# Design review: a minibinder against inosose dehydratase

The starting design is an 80-residue minibinder that lays a helix, two strands and long loops across inosose dehydratase from Pseudomonadota. Every structure and outcome here is a computer prediction, based on a model's assessment of the interface, and none is measured.

Target, possibly one domain of the protein: MLADRSVEAELEAVREHAQLLRQLGAKVMVYGECGQLPGETPLDEPISLSAALSRVSLAAYCHKLNTFADLLLRDYDLQLAYHHHLMMLVEHDDELERFLSHTHDNVGLAFDTGHAFVAGVEIPRVLHKYGHRIRHLHLKDVRPQVLGRLYRENLSFNEAVRAGLFTIPGDGCIDYAPILDFVRDSDYRGWLIIEAEQDPAMAPPLATASRAYAWLAHHLSSPSSSEEYAS

Starting binder: LKLRLLKLTEEQKKLIKETAKRLFKKNPFFDYEVTPGEASDDEDIDLSEYLVPSYSPGTVTEDDFESDDPKNWALPIKVE

The two are predicted to dock like this:
Amino acid sequence: MLADRSVEAELEAVREHAQLLRQLGAKVMVYGECGQLPGETPLDEPISLSAALSRVSLAAYCHKLNTFADLLLRDYDLQLAYHHHLMMLVEHDDELERFLSHTHDNVGLAFDTGHAFVAGVEIPRVLHKYGHRIRHLHLKDVRPQVLGRLYRENLSFNEAVRAGLFTIPGDGCIDYAPILDFVRDSDYRGWLIIEAEQDPAMAPPLATASRAYAWLAHHLSSPSSSEEYAS
Amino acid sequence: LKLRLLKLTEEQKKLIKETAKRLFKKNPFFDYEVTPGEASDDEDIDLSEYLVPSYSPGTVTEDDFESDDPKNWALPIKVE
């Protein structure tokens, strides 16, 4: 991926994906650096290997990413939205902060509430300080019992997901109030992607998606409680 | 604040799946997300037509491209 290629070579490598997005009228390309993962099945490695990930200079990567984002806009009219992720180049709170401070506004953020929470990202700070950088939202929630197991038992990411790490908004332990306030009160216009990898036998897709939609529609149509008591 | 859903045509679904299969063959770990186009103007709330496949890195197998019912899903919701 971009870490291992010139910007030109990576632009050619994503041509088919970019052309599909353009054909479908999409405005955003979600992109994440997966080429720095350990092993051949990196999301099957123990979570503790996150700290041992080979690091390209994050500043050098961000410089390349700035150019790559500019060319995606120029050549495809696509806004890059960088997907931070567990076990990947941009994972923890300090890494996300450095990433956002070293990239231009043309490098958007695909902010994922599940990956952020598990990695210890301070969600309200990111929304307050960097909300203008968010171009795409993945809405997940986290089951705290599985989160505890992840670190206590040194599970892999994939083992934790199979054990039920992620769920739909409202079913886990994430404080969604700041996220809902951001959607209601900010200038964000774009997609909210409900995406929670779960066992379909325990979480039937249609029923689960219907609950998630109803929950979001209900909470996004309600005024903020602080606005109702402004005295 | 308006919430709108994305409905894909059968031709779009086929194109998305065929492209995902080619990208998967080049890199099975490729992070593939189809960012939805413009939301539909006036659809009922039968969500079965609005679920899209989600191709999570490291969990996709070749058999997932032979099924019309992918094991992972996403629900794209447009905020306007």

The binder's first helix lies along target E16, H17, L20 and L24, and the loop after it reaches target H83, H136 and H138. Its second strand pairs with the target backbone at G190, L192 and I194. Alongside, the first strand covers Y213, A217 and L220 on a target helix.

## The strands and the loop after the first helix

Step 1 is L3K+I77K. Binder L3 rests on target A217 and L220, while I77 pairs with target L192 and touches I194 and Y213. Computed binding goes down sharply, and the starting design remains the running best. K3 has no stable contact, and K77 keeps its backbone bond and Y213 but loses I194. Charged side chains probably suit this hydrophobic surface poorly, though their separate costs are unknown.

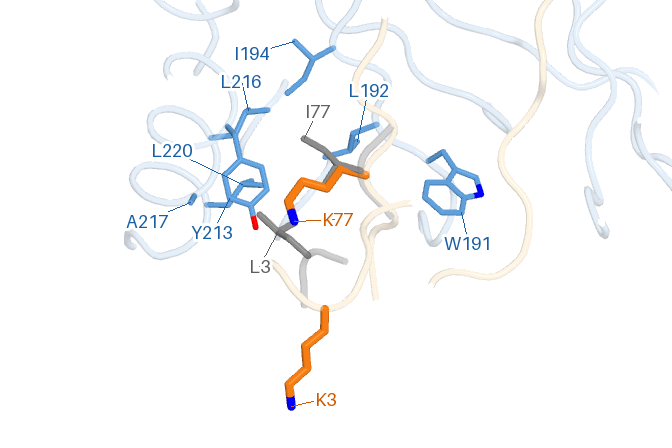
L3K+I77K, with old side chains in gray, new ones in orange and target residues, including I194, Y213, A217 and L220, in blue. The close-ups each come from a single predicted structure, whose polar contacts are dashed; the discussion ignores those that don't recur across predictions.

Step 2 makes Q12T+D31M. In the first helix, Q12 touches target L24, and in the following loop D31 hydrogen-bonds to target H83. The pair is predicted to be advantageous and becomes the running best. T12 still meets L24, while M31 trades the hydrogen bond for packing against target G32, C34 and H83. A long, nonpolar side chain may fill this site better, although T12 could also contribute.

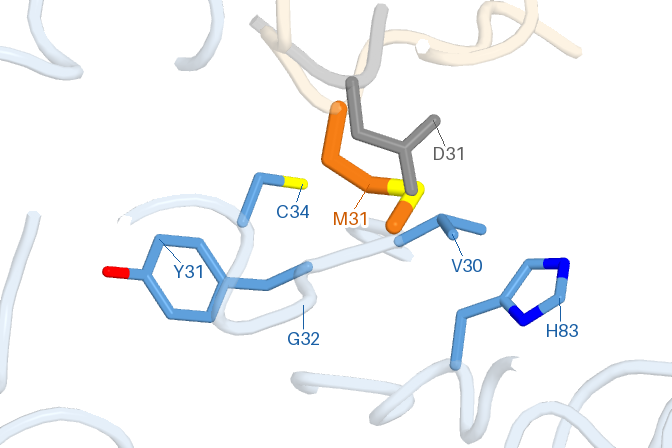
D31M beside target V30, Y31, G32, C34 and H83.

Step 3, T35I+P76A, alters two residues that share target W191: T35 in the loop and P76 in the second strand, which also touches target I193. Computed binding goes up, and both replacements are carried forward. I35 now spans W191 and I193, while A76 keeps only W191. Isoleucine plausibly takes over the hydrophobic space that proline leaves, and alanine may fit a paired strand more easily.

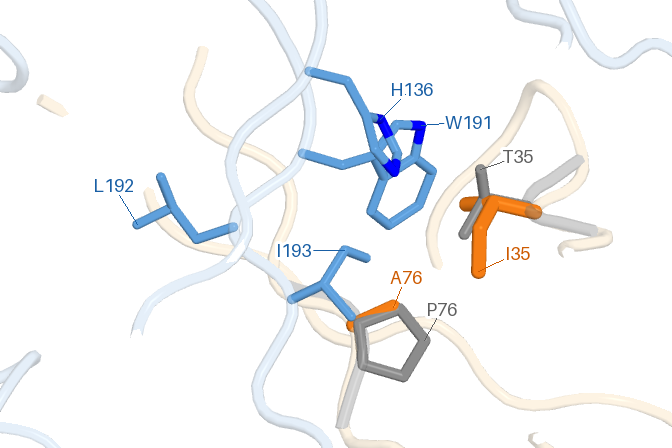
T35I+P76A with target H136, W191, L192 and I193.

Step 4 tries K26R+L75F. Helix residue K26 only grazes target E16 at this stage, and strand residue L75 pairs with target I194 while touching A209 and Y213. The change is predicted to be tolerated, with no clear gain, so the running best stands. R26 forms a salt bridge with E16, and F75 keeps the leucine's partners. There seems to be room for a ring here, but little reward.

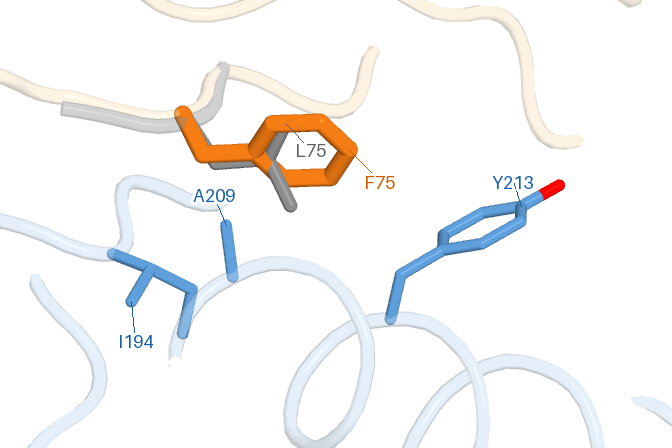
L75F next to target I194, A209 and Y213.

Step 5 combines L3F+L15F+S56V+K78V. On the strands, L3 touches target A217 and L220, and K78 touches W191. Helix residue L15 meets target L20, and loop residue S56 brushes E197. Computed binding goes down steeply, and the set is dropped. F3, F15 and V78 keep the same partners, and V56 presses against E197, so these contacts do not explain the loss. Crowding by the rings or a nonpolar group beside an acid could be responsible.

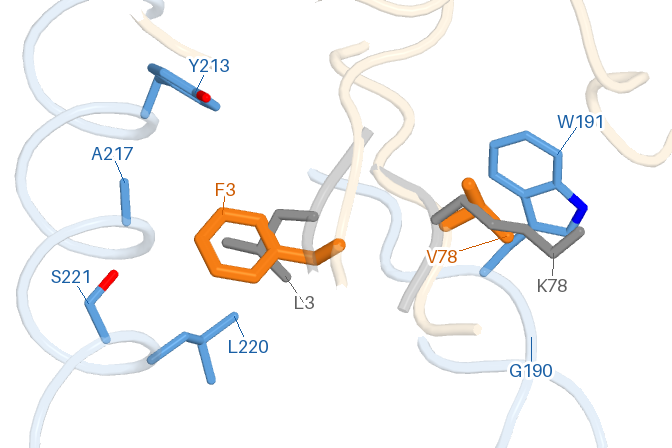
L3F+K78V with target residues including W191, A217 and L220.

## The first helix and the loops

Step 6 is P36W+E38V, in the loop where P36 sits against target L24 and E38 skims W191. It is predicted to be damaging and is not kept. W36 reaches target L24 and A26, V38 has no lasting contact, and binder G37 between them loses its backbone hydrogen bond to target G25. Proline may hold the loop in a shape that matters more than added surface.

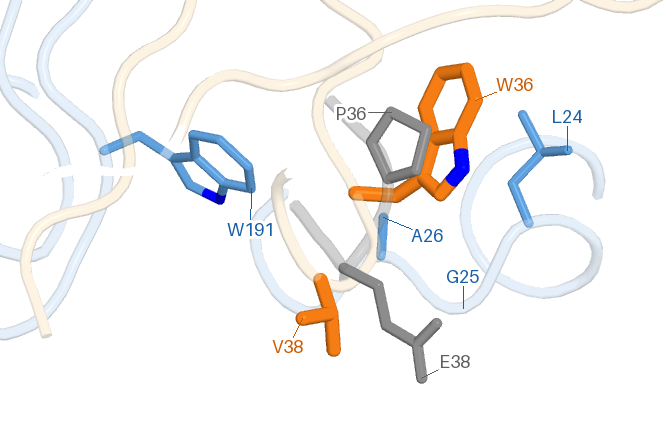
P36W+E38V near target L24, G25, A26 and W191.

Step 7 makes N27Q+F30R earlier in that loop, where N27 lightly touches target M1 and F30 lightly touches C34. Computed binding goes up, giving a new running best. Q27 settles against M1, while R30 still only brushes C34. Elsewhere, binder S54 gains a hydrogen bond to target E195, and P57 meets C34. Glutamine's extra reach may help, as may a polar side chain in place of a little-used ring.

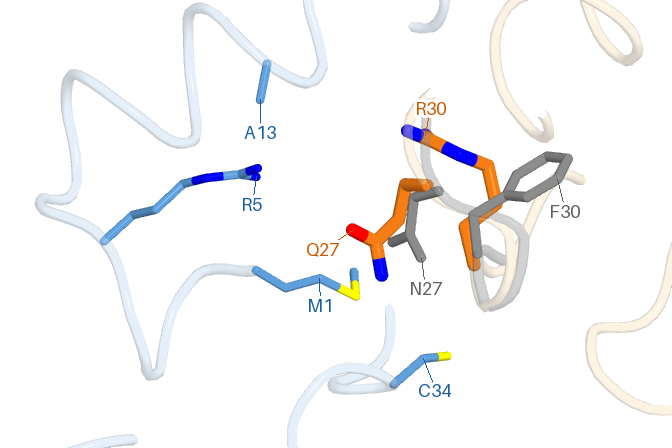
N27Q+F30R with target M1, R5, A13 and C34.

Step 8, L15E+K78R, changes the helix residue lying on target L20 and the strand residue lying on W191. Computed binding is essentially level, and neither replacement is adopted. E15 retains L20 and hydrogen-bonds to target Q23, while R78 touches G190 and W191. These gains may be offset by losses elsewhere, including the bond from binder S54 to target E195.

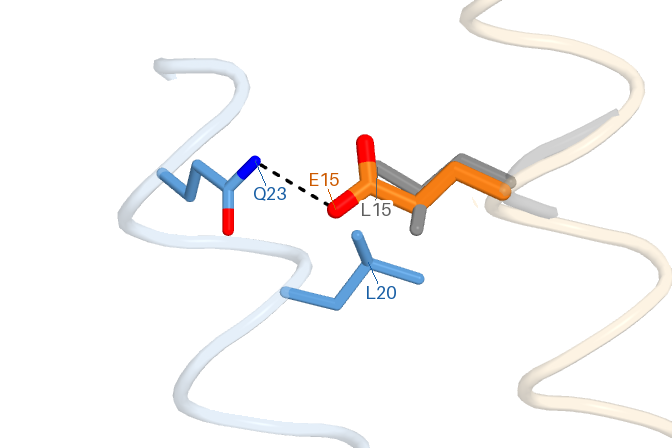
L15E beside target L20 and Q23.

Step 9 brings E38P+E66D+K71D+E80R, all peripheral. In the loops, E38 grazes target W191, K71 grazes Q198 and P200, and E80 grazes R189. E66, in the second helix, has no consistent partner. The set is predicted to be advantageous and joins the running best. D71 rests on P200, P38 still only skims W191, and D66 and R80 make no stable contact. Binder L3 also gains target L216, and K26 forms a salt bridge with E16. The benefit may be indirect, and no single replacement can be credited.

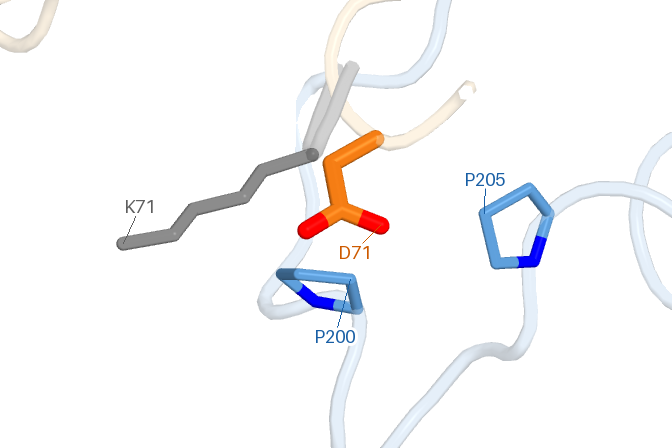
K71D with target P200 and P205.

Step 10 tests R30T+W73Q. In the running best, binder R30 now hydrogen-bonds to target H17. W73, just before the second strand, nestles among target I194, E195, A196, P205, T208 and A209, with a backbone bond to A196. Computed binding goes down, so R30 and W73 stay. T30 merely brushes target M1 and C34, and Q73 only skims E195, A196 and P205. Emptying the tryptophan's site is a likely cost, though the lost H17 bond may matter too.

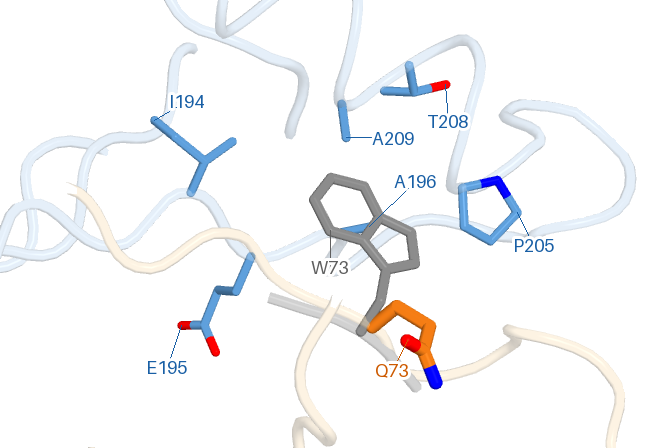
W73Q among target I194, E195, A196, P205, T208 and A209.

Step 11 is Q27H+P38Q, at loop positions with faint contacts: Q27 with target M1 and R5, and P38 with W191. The prediction is that the pair is damaging, and it is discarded. H27 lies loosely by target R5 and A13, and Q38 still grazes W191. Binder R30 loses its bond to target H17 and comes close to the positive R5, so a shifted loop and charge repulsion may be to blame.

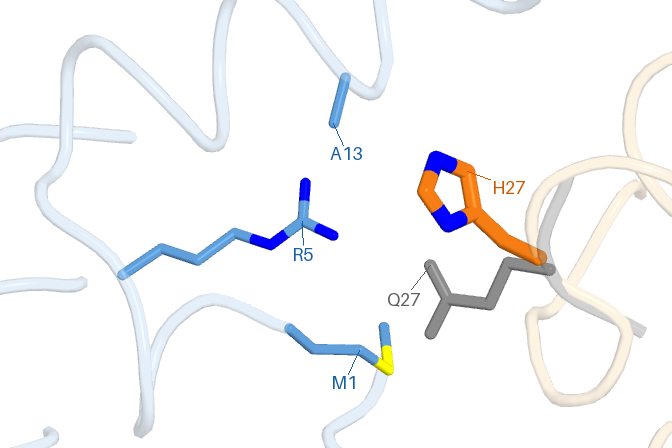
Q27H near target M1, R5 and A13.

## The strand face and the neighbouring loops

Step 12 makes L5W+S56N. First-strand L5 leans on target Y213, and loop residue S56 just reaches E197. Computed binding goes down by a large margin, leaving the running best unchanged. W5 still meets Y213, while N56 lies against E197 and hydrogen-bonds to the target backbone at A196. The new contacts offer no clear explanation. Tryptophan may be too bulky, or position 56 may need to stay small, which would also fit step 5.

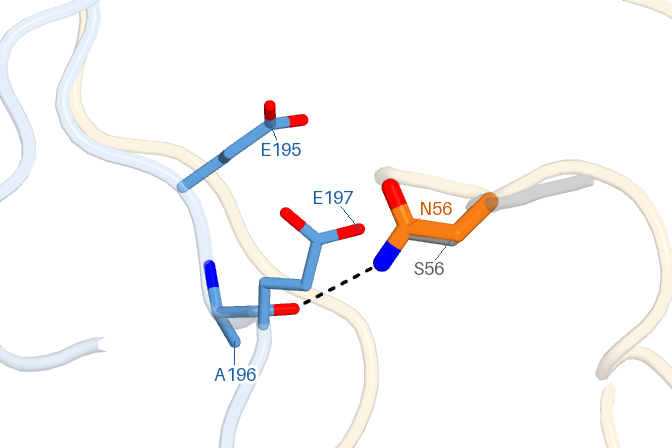
S56N with target E195, A196 and E197.

Step 13, P36N+K78A, replaces the loop proline on target L24 and the strand lysine on G190 and W191. This is predicted to be damaging, and both earlier residues are retained. N36 touches target L24 and A26 and bonds to the L24 backbone, while A78 keeps only W191. Binder R30 and E33 lose their hydrogen bonds to target H17. As in step 6, removing proline may unsettle the loop, though shortening residue 78 could share the cost.

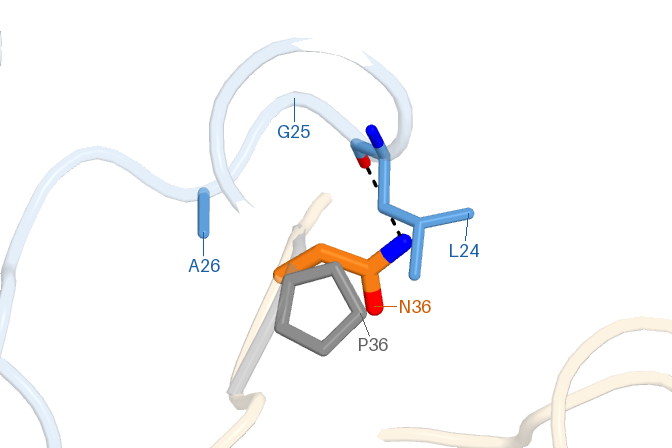
P36N beside target L24, G25 and A26.

Step 14 combines L5G+I35R+G58R+L75F. On the strands, L5 touches target Y213, and L75 touches A209 while pairing with I194. In the loops, I35 covers target W191 and I193, and the G58 backbone bonds to N158. The combination is predicted to be severely damaging and is set aside. G5 and R58 have no stable contacts, R35 stays on W191 and I193, and F75 adds packing against target I194, A212 and Y213. Since L75F is tolerated alongside K26R in step 4, the lost contacts and the charge on a hydrophobic patch are likelier causes.

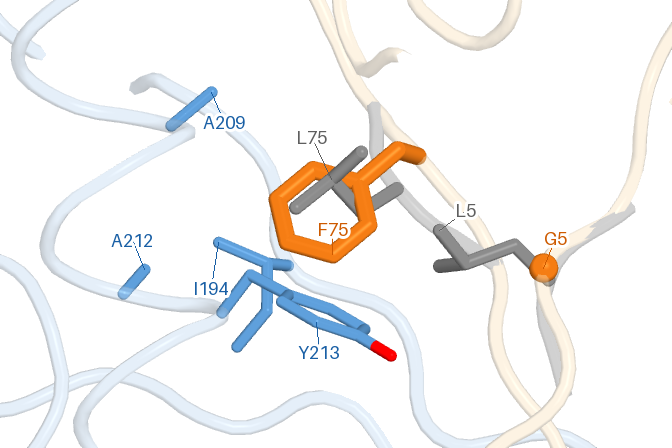
L5G+L75F with target I194, A209, A212 and Y213.

Step 15 is M31V+G37N, in the loop after the first helix. Binder M31 sits among target Y31, G32, C34, H83 and M88, and G37 brushes L24, G25 and W191. Computed binding goes down markedly, and the running best holds. V31 touches only target V30, and N37 makes glancing contact with target L24 through K27. Valine is probably too short for the methionine's site, consistent with step 2, though losing glycine could also strain the loop.

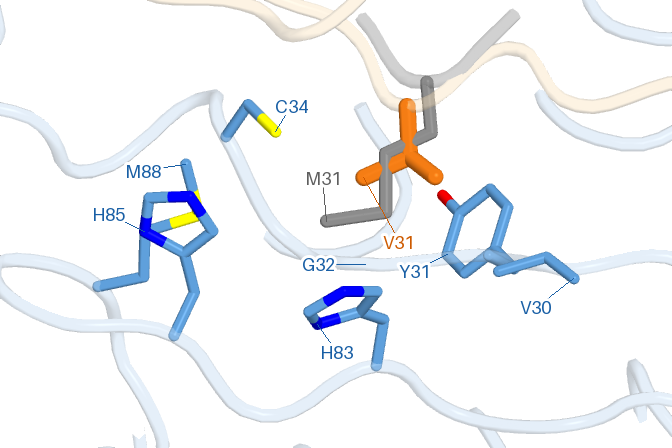
M31V with target residues including V30, C34, H83 and M88.

## The whole interface

The overall best is the design from step 9, carrying Q12T+N27Q+F30R+D31M+T35I+E38P+E66D+K71D+P76A+E80R. Its computed binding is far above that of the start, and its interface is predicted with confidence.

Final binder: LKLRLLKLTEETKKLIKETAKRLFKKQPFRMYEVIPGPASDDEDIDLSEYLVPSYSPGTVTEDDFDSDDPDNWALAIKVR

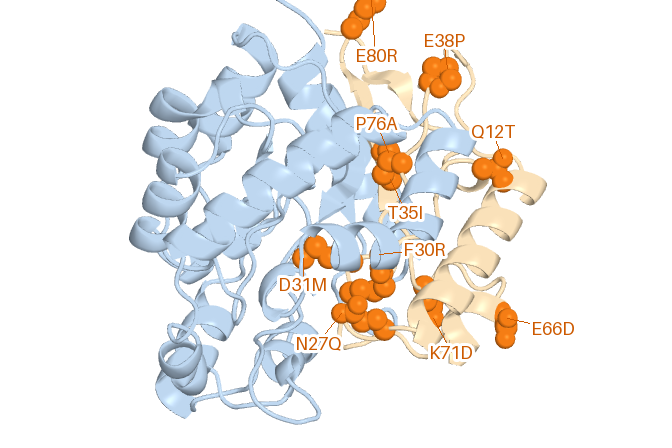
The final complex, with the target in pale blue, the binder in pale orange and side chains that differ from the start as orange spheres.

Because every step changes several residues, preferences at single positions remain inferences. The predictions favor a binder whose L75 and I77 pair with the target backbone at I194 and L192, flanked by leucines at binder positions 3 and 5 over the target's Y213 helix. They also favor a large aromatic at position 73 and a hydrophobic residue at 35, together with alanine at 76, over target W191. A long basic side chain appears to suit position 78.

In the loop after the first helix, the favored pattern is glutamine at 27, arginine at 30, a long nonpolar side chain at 31 and prolines at 36 and 38. Binder F29 and E33 also make extensive contacts, but neither is tested. The predictions argue against charges at 3, 35 and 77, bulky rings at 3 and 5, and shorter side chains at 5, 31 and 73. Positions 37, 56 and 58 look safest left small.